The target is hemerythrin from Heliobacteriaceae.

Target sequence: MFKWDEKYKIGIWQIDEQHQELFRIAGQAYNLLNETREDKFDDIIEVIKELQRYTVYHFNTEEGFMTEHNYDGFRVQKQQHGEFVNKIYSIEAEQINEDQEDFILGLLCYVSEWLINHILEEDMKMVKLKRLRA

Starting minibinder sequence: SLEERERLRERVREVIAQAPGPHQRSMERNLDEFYRQVDRVTAAGAAGDHRGFIAALRLANDAFLAMFREARQVGLDRSAMVAAFRHFVDNY

This is the structural model for those sequences.
Amino acid sequence: MFKWDEKYKIGIWQIDEQHQELFRIAGQAYNLLNETREDKFDDIIEVIKELQRYTVYHFNTEEGFMTEHNYDGFRVQKQQHGEFVNKIYSIEAEQINEDQEDFILGLLCYVSEWLINHILEEDMKMVKLKRLRA
Amino acid sequence: SLEERERLRERVREVIAQAPGPHQRSMERNLDEFYRQVDRVTAAGAAGDHRGFIAALRLANDAFLAMFREARQVGLDRSAMVAAFRHFVDNY
Repeated sequence: MFKWDEKYKIGIWQIDEQHQELFRIAGQAYNLLNETREDKFDDIIEVIKELQRYTVYHFNTEEGFMTEHNYDGFRVQKQQHGEFVNKIYSIEAEQINEDQEDFILGLLCYVSEWLINHILEEDMKMVKLKRLRA
Repeated sequence: SLEERERLRERVREVIAQAPGPHQRSMERNLDEFYRQVDRVTAAGAAGDHRGFIAALRLANDAFLAMFREARQVGLDRSAMVAAFRHFVDNY
């Protein structure tokens, strides 16, 4: 679920590598859930920062691919990308510290659900449509 | 394993049984829904059903998070619930 699986491969190696990296970053949050220490705030912040930076990088790559190939779904994907970035950039310290275990679980669930749906529904659609036009 | 999954499920039920009646029933419904949807995640994955996989995953996560948050509200120890979720992550 929070691990890369071959079923997520869309066939564009740069994008597939970046998707694998996003699963690895989500996996860092899962590793924090396994740790026994009580205060994980700084490590949670580091995961969020890495997620924020890599997500922007990854979405810029996908959007560049879409515009280079005149993908009709660009506007829809750009909107979805913006909503995700806004969500992860709006996280505040109070949200984390109220219940760090709940935050870690919620972050894992949100990121993994979003990423899996994005790959299997939106990115796969992009690749299929390109094949039909080619 | 399925045996370990059932052991963890039973441990979670034992913790839930310490809660006041309405909270106990609510968390038990969410625990049952979680495992029902975990079975559907497995079945959809095996069938190559991507939409079914995503839908079942969302429902499993929603049920678990609702139970997990309610357990906090009533002051229950949540370590058994964390262990059950980890088992799901590691095996599905």

Every structure and every effect on binding described here is computed, not measured.

What happens when the binder's third helix takes the mutation H50N?

Result: The mutant comes out about level with the starting design in the prediction. Histidine rests against the target's L120, and the smaller asparagine does the same, so this contact does not seem to need a ring. The start remains the running best.

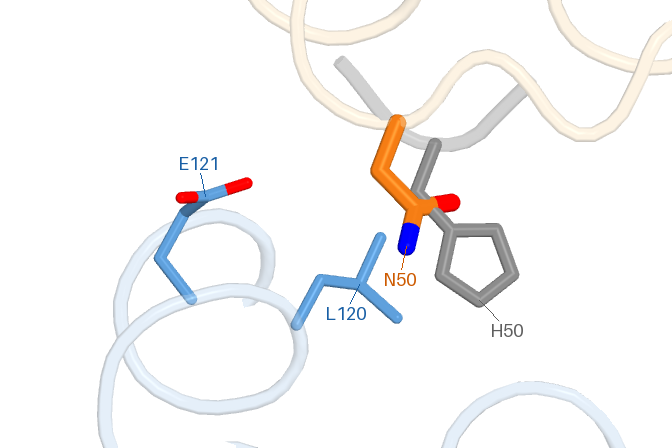
H50N beside the target's L120 and E121, with the old side chain gray, the new one orange and target residues blue. Only one of the repeated predictions is pictured each time, with dashes for its possible hydrogen bonds; the text goes by what most predictions agree on, which may be fewer bonds.

How does V82Y, on the binder's fourth helix, fare?

Result: It comes out behind in the prediction. Valine makes a nonpolar contact with the target's L33. Tyrosine keeps that and adds hydrogen bonds to the target's N34 side chain and the backbone of L33 and N34. However, binder F85 loses target C109, and binder R86 no longer lies against N34. The large ring may gain its bonds at the expense of its neighbors' fit.

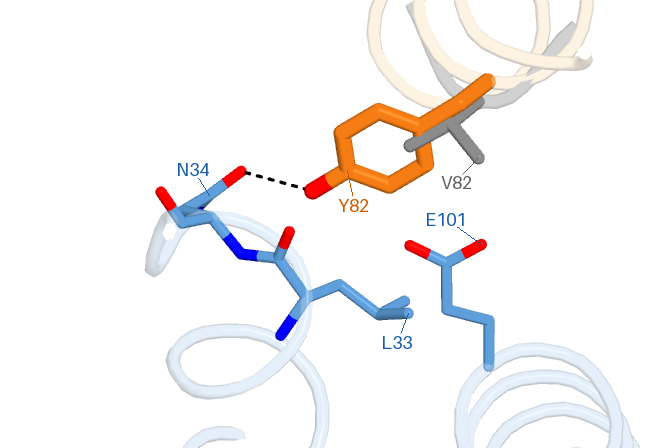
V82Y with the target's L33, N34 and E101.

What does N61M do in the middle of the binder's third helix?

Result: The prediction puts this mutant far behind. Asparagine sits against the target's C109 and E113 and hydrogen-bonds to E113. Methionine touches both and also reaches target M1 and F2, but cannot supply that bond. Even a new salt bridge from binder R58 to E113 does not compensate, which suggests that a compact polar side chain matters more here than extra contact.

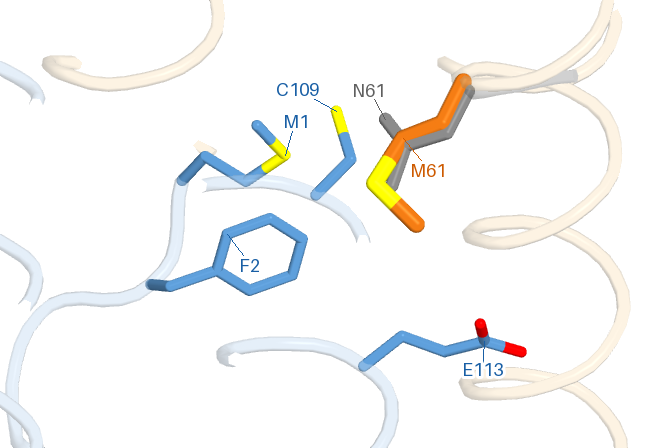
N61M with the target's M1, F2, C109 and E113.

One turn along the same helix, what comes of L65F?

Result: This mutant comes out behind in the prediction. Leucine covers the target's L105, G106 and C109, and phenylalanine adds D102 to these. Meanwhile binder R86 trades target N34 for L33. Glycine has no side chain, so helices can approach closely there, and a rigid ring may fit that spacing less well than leucine.

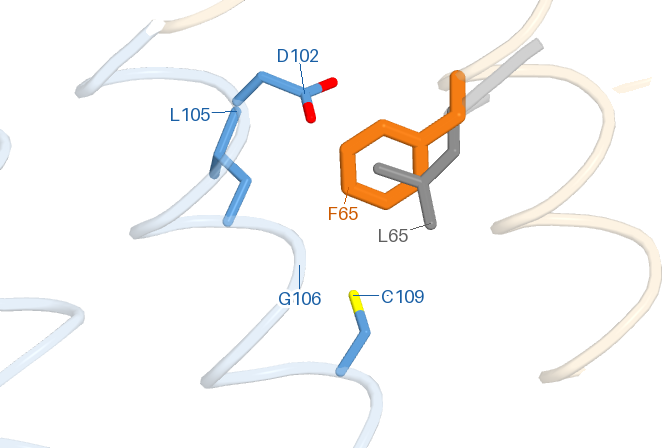
L65F with the target's D102, L105, G106 and C109.

Where does R58A, also on the third helix, leave the binder?

Result: Behind the running best, in the prediction. Arginine lies along the target's E113, which alanine hardly reaches. Binder F85 gains target M1, and binder Y92 hydrogen-bonds to target K7, but these apparently do not replace a long, positive side chain beside an acidic one.

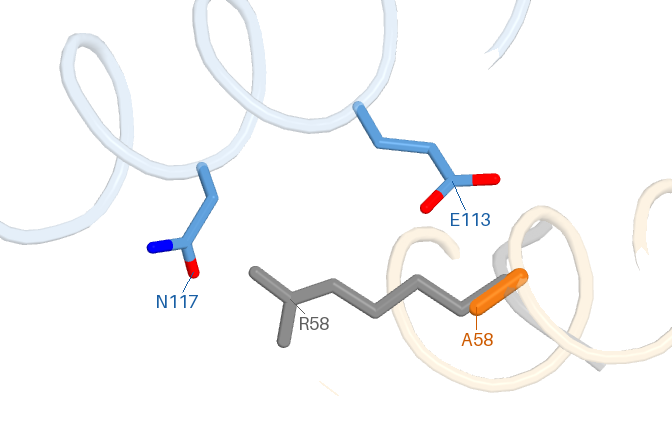
R58A with the target's E113 and N117.

What if the third helix takes I54Y, L65F and R72N together?

Result: The mutant comes out far behind in the prediction, and its position on the target is too uncertain to read contacts from. Originally, binder I54 meets target N117, L65 covers the patch around target G106, and R72 forms a salt bridge with target D99. Asparagine gives up that charge, and L65F is already unfavorable alone, but the larger loss cannot be assigned to one mutation.

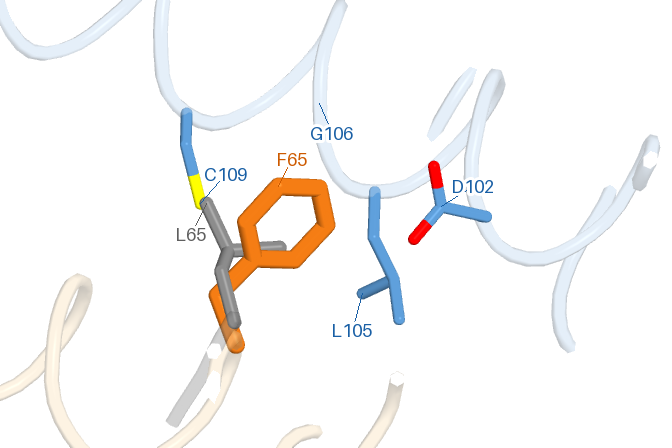
L65F, one of this mutant's changes, with the target's D102, L105, G106 and C109.

How does the binder respond to R51H, early in its third helix?

Result: The prediction has the two roughly even. Arginine forms a salt bridge with the target's E121, while histidine stays in contact and hydrogen-bonds to it. A polar partner seems sufficient here without a full charge. The mutation is not carried forward.

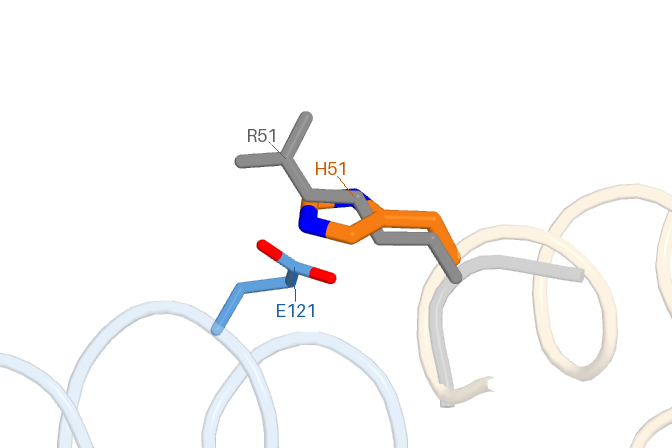
R51H with the target's E121.

What follows from R69Q on the third helix with R78F and F85L on the fourth?

Result: Far behind is where this mutant comes out in the prediction, with no reliable placement on the target. In the running best, binder R69 pairs with target D102, R78 pairs with target D99 and E101, and F85 nestles against target F2, L105 and C109. Removing two positive charges while shrinking a hydrophobic anchor plausibly weakens both kinds of interaction.

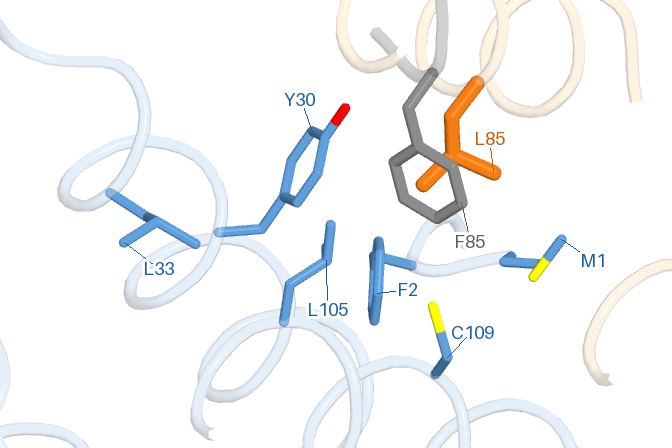
F85L with the target's M1, F2, Y30, L33, L105 and C109.

Suppose the third helix carries R58Q, N61D and L65Y: what then?

Result: The mutant comes out far behind in the prediction, and no trustworthy complex emerges. Binder R58 and N61 both originally meet the target's E113, so the mutations remove a positive charge and add a negative one near that acid. Tyrosine also brings bulk where L65 faces target G106. Any of these could contribute.

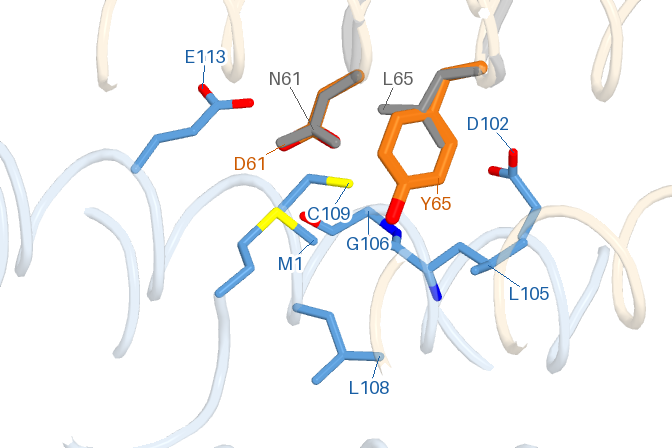
L65Y and N61D, laid onto the earlier design's pose, with the target's M1, D102, L105, G106, L108, C109 and E113.

What about R58K on the third helix, combined with F85M and F88Q on the fourth?

Result: Here the prediction leaves the mutant far behind, with its docking unresolved. Lysine preserves the charge next to the target's E113. The other mutations remove aromatic rings, that of binder F85 from target F2, L105 and C109, and that of F88 from target M1. Lost hydrophobic contact is a reasonable guess, though no change is tested separately.

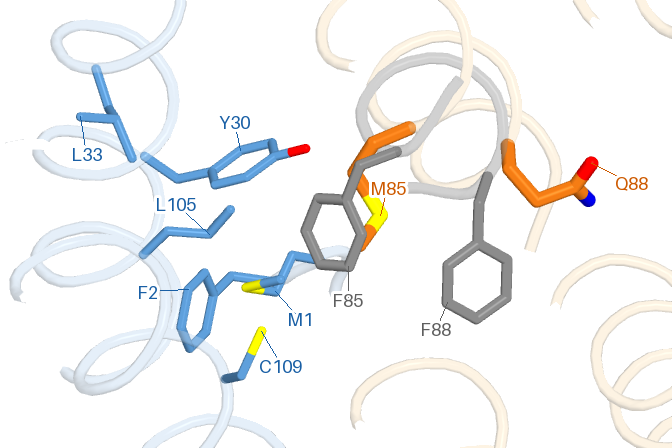
F85M and F88Q with the target's M1, F2, Y30, L33, L105 and C109.

What does Y92F do at the binder's C-terminal tip?

Result: It comes out ahead in the prediction and becomes the running best. Tyrosine only grazes the target's M1, whereas phenylalanine settles against both M1 and I116. Binder F64 also picks up target L105. Without its hydroxyl, the ring probably sits more comfortably among these nonpolar side chains.

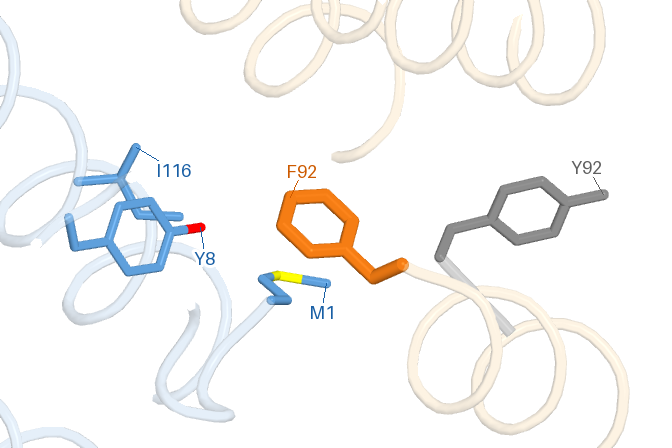
Y92F with the target's M1, Y8 and I116.

With F92 in place, how do V12I, H50N and H87N fare on the binder's first, third and fourth helices?

Result: Together they come out ahead in the prediction, and all three join the running best. Positions 12 and 87 have no consistent target contact before or after, and position 50 still touches target L120. Elsewhere, binder I54 gains target E121, V82 gains target E101, and V89 forms a backbone hydrogen bond with target M1, while R86 loses target N34. The mutated residues' own contacts do not explain the gain. H50N made little difference alone earlier, and none of the three can be given the credit.

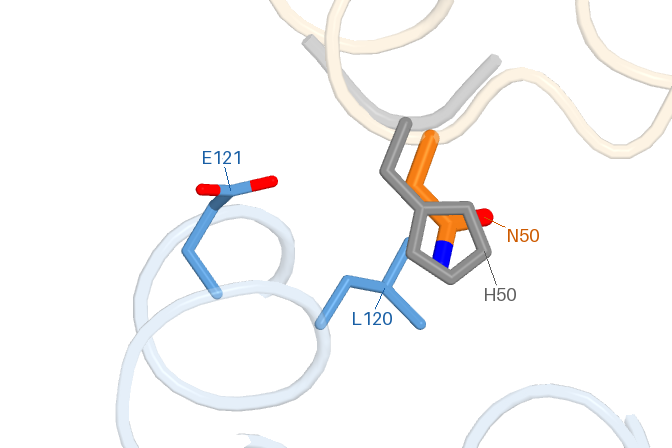
H50N with the target's L120 and E121.

What is the effect of F53L and L65Q on the third helix, plus R86E on the fourth?

Result: In the prediction, this combination comes out far behind. Binder F53 spans the target's K7, I116 and L120, but leucine merely brushes I116. Glutamine at 65 loses target G106 and sets a polar group against L105 and C109. Glutamate at 86 touches target Y30 and N34 but lacks arginine's backbone hydrogen bond with Y30. Binder V89 also loses its bond to target M1, so the loosening appears widespread.

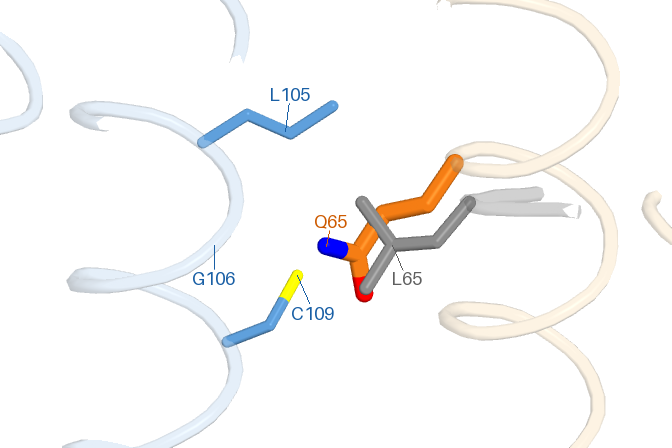
L65Q with the target's L105, G106 and C109.

Where do N61Y and R72H on the third helix, with R78I on the fourth, take the design?

Result: They put it far behind in the prediction. Tyrosine at 61 hydrogen-bonds to the target's S112 instead of E113. Histidine at 72 hydrogen-bonds to target D99, but gives up the salt bridge and the hold on target E98. Isoleucine at 78 loses the other bridge to D99 and scarcely reaches target E101. Leaving this acidic patch without either arginine may well be costly.

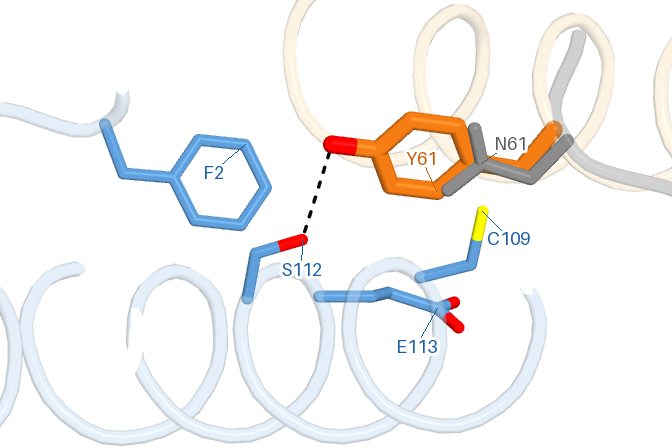
N61Y with the target's F2, C109, S112 and E113.

How do I54S, R69F and R72W, all on the third helix, work out?

Result: The mutant comes out far behind in the prediction, without a dependable binding arrangement. In the running best, binder I54 lies against the target's N117 and E121, while R69 and R72 pair with target D102 and D99. Serine offers less surface, and neither aromatic ring can form a salt bridge, which may together explain the loss.

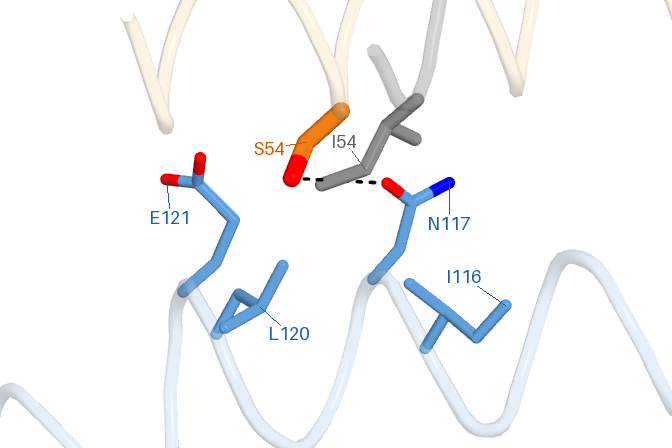
I54S with the target's I116, N117, L120 and E121.

What happens with N61Q on the third helix, V82I on the fourth and F92N at the tip?

Result: The prediction places this mutant far behind. Glutamine at 61, just one carbon longer than asparagine, leaves the target's E113 and hydrogen-bonds to S112. Isoleucine at 82 keeps target L33 but loses E101. Asparagine at 92 makes a backbone hydrogen bond with target M1 in place of the ring's contact with M1 and I116. Binder R58 gains a salt bridge to E113, yet as with N61M, that does not rescue the mutant.

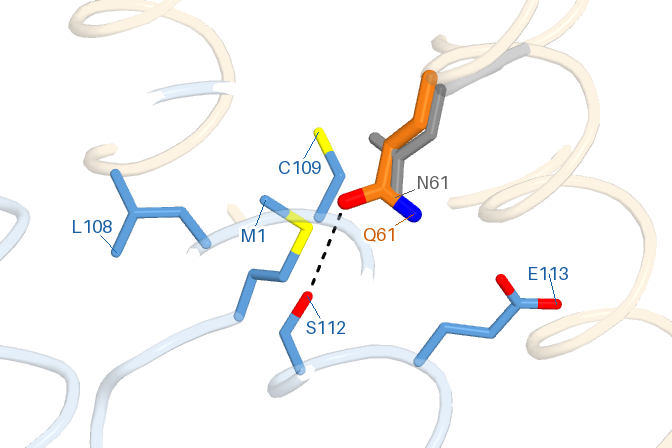
N61Q with the target's M1, L108, C109, S112 and E113.

What if F68D and R69H on the third helix accompany V89I on the fourth?

Result: This mutant comes out far behind in the prediction. Binder F68 covers the target's E101, D102 and L105, whereas aspartate loses that coverage and puts a negative charge near D102. Histidine at 69 drops the salt bridge to D102 and finds no lasting partner, so attraction there probably turns into repulsion. Isoleucine at 89 retains target Y30 but loses M1 and F2.

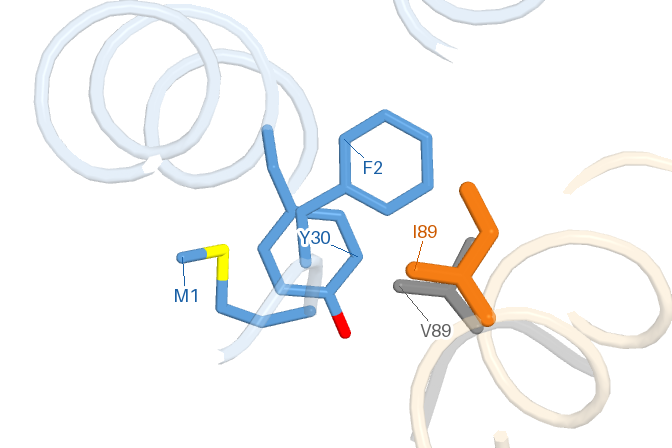
V89I with the target's M1, F2 and Y30.

How does the binder fare with R78Y and R86N on its fourth helix and F92Y at its tip?

Result: It comes out far behind in the prediction, despite new hydrogen bonds. Tyrosine at 78 exchanges the salt bridge with target D99 for a bond to E101, and asparagine at 86, still touching target Y30, bonds to Y30 and N34. Tyrosine at 92 bonds to target M1 through the backbone but loses the snug fit against M1 and I116, reversing the earlier favorable mutation. Binder L65 and F68 also shed contacts, suggesting a poorer fit overall.

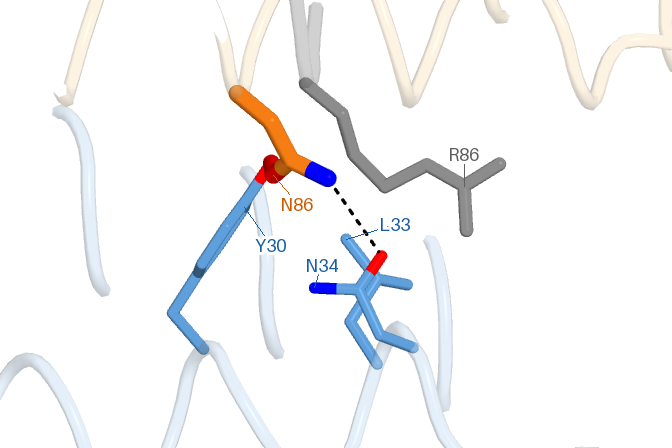
R86N with the target's Y30, L33 and N34.

The overall best design carries V12I, H50N, H87N and Y92F. It comes out ahead of the start in the prediction, with a confidently modelled interface.

Final sequence: SLEERERLRERIREVIAQAPGPHQRSMERNLDEFYRQVDRVTAAGAAGDNRGFIAALRLANDAFLAMFREARQVGLDRSAMVAAFRNFVDNF

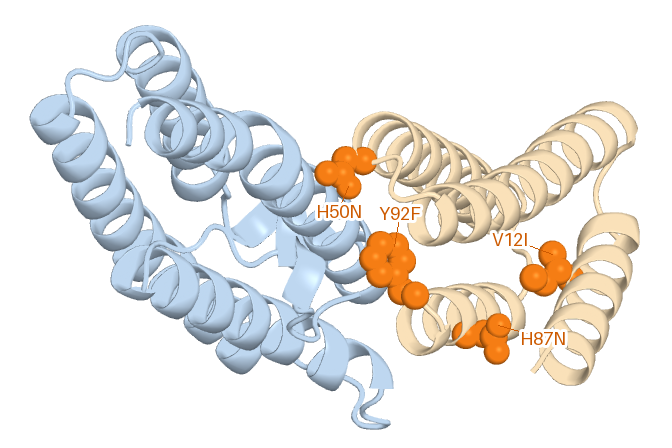
The whole final complex, with the target pale blue, the binder pale orange and side chains that differ from the start as orange spheres.

So what does this target want from a binder? The predictions favor a close hydrophobic fit along the binder's third and fourth helices, flanked by positive charges. Single mutations support leucine at 65 over the target's L105, G106 and C109, a small valine at 82 against target L33, and phenylalanine at 92 against target M1 and I116. They also favor asparagine at 61, hydrogen-bonded to target E113, with a long side chain such as arginine at 58 beside it.

Combined mutations suggest, less directly, keeping the binder's aromatic F53, F68, F85 and F88, along with R69, R72 and R78 facing the target's acidic D99 and D102. Binder positions 50 and 51 tolerate the polar replacements tried. The predictions argue against large rings at 65 and 82, longer side chains at 61 and acids facing the target's acids, and against adding hydrogen bonds at the cost of the surrounding fit.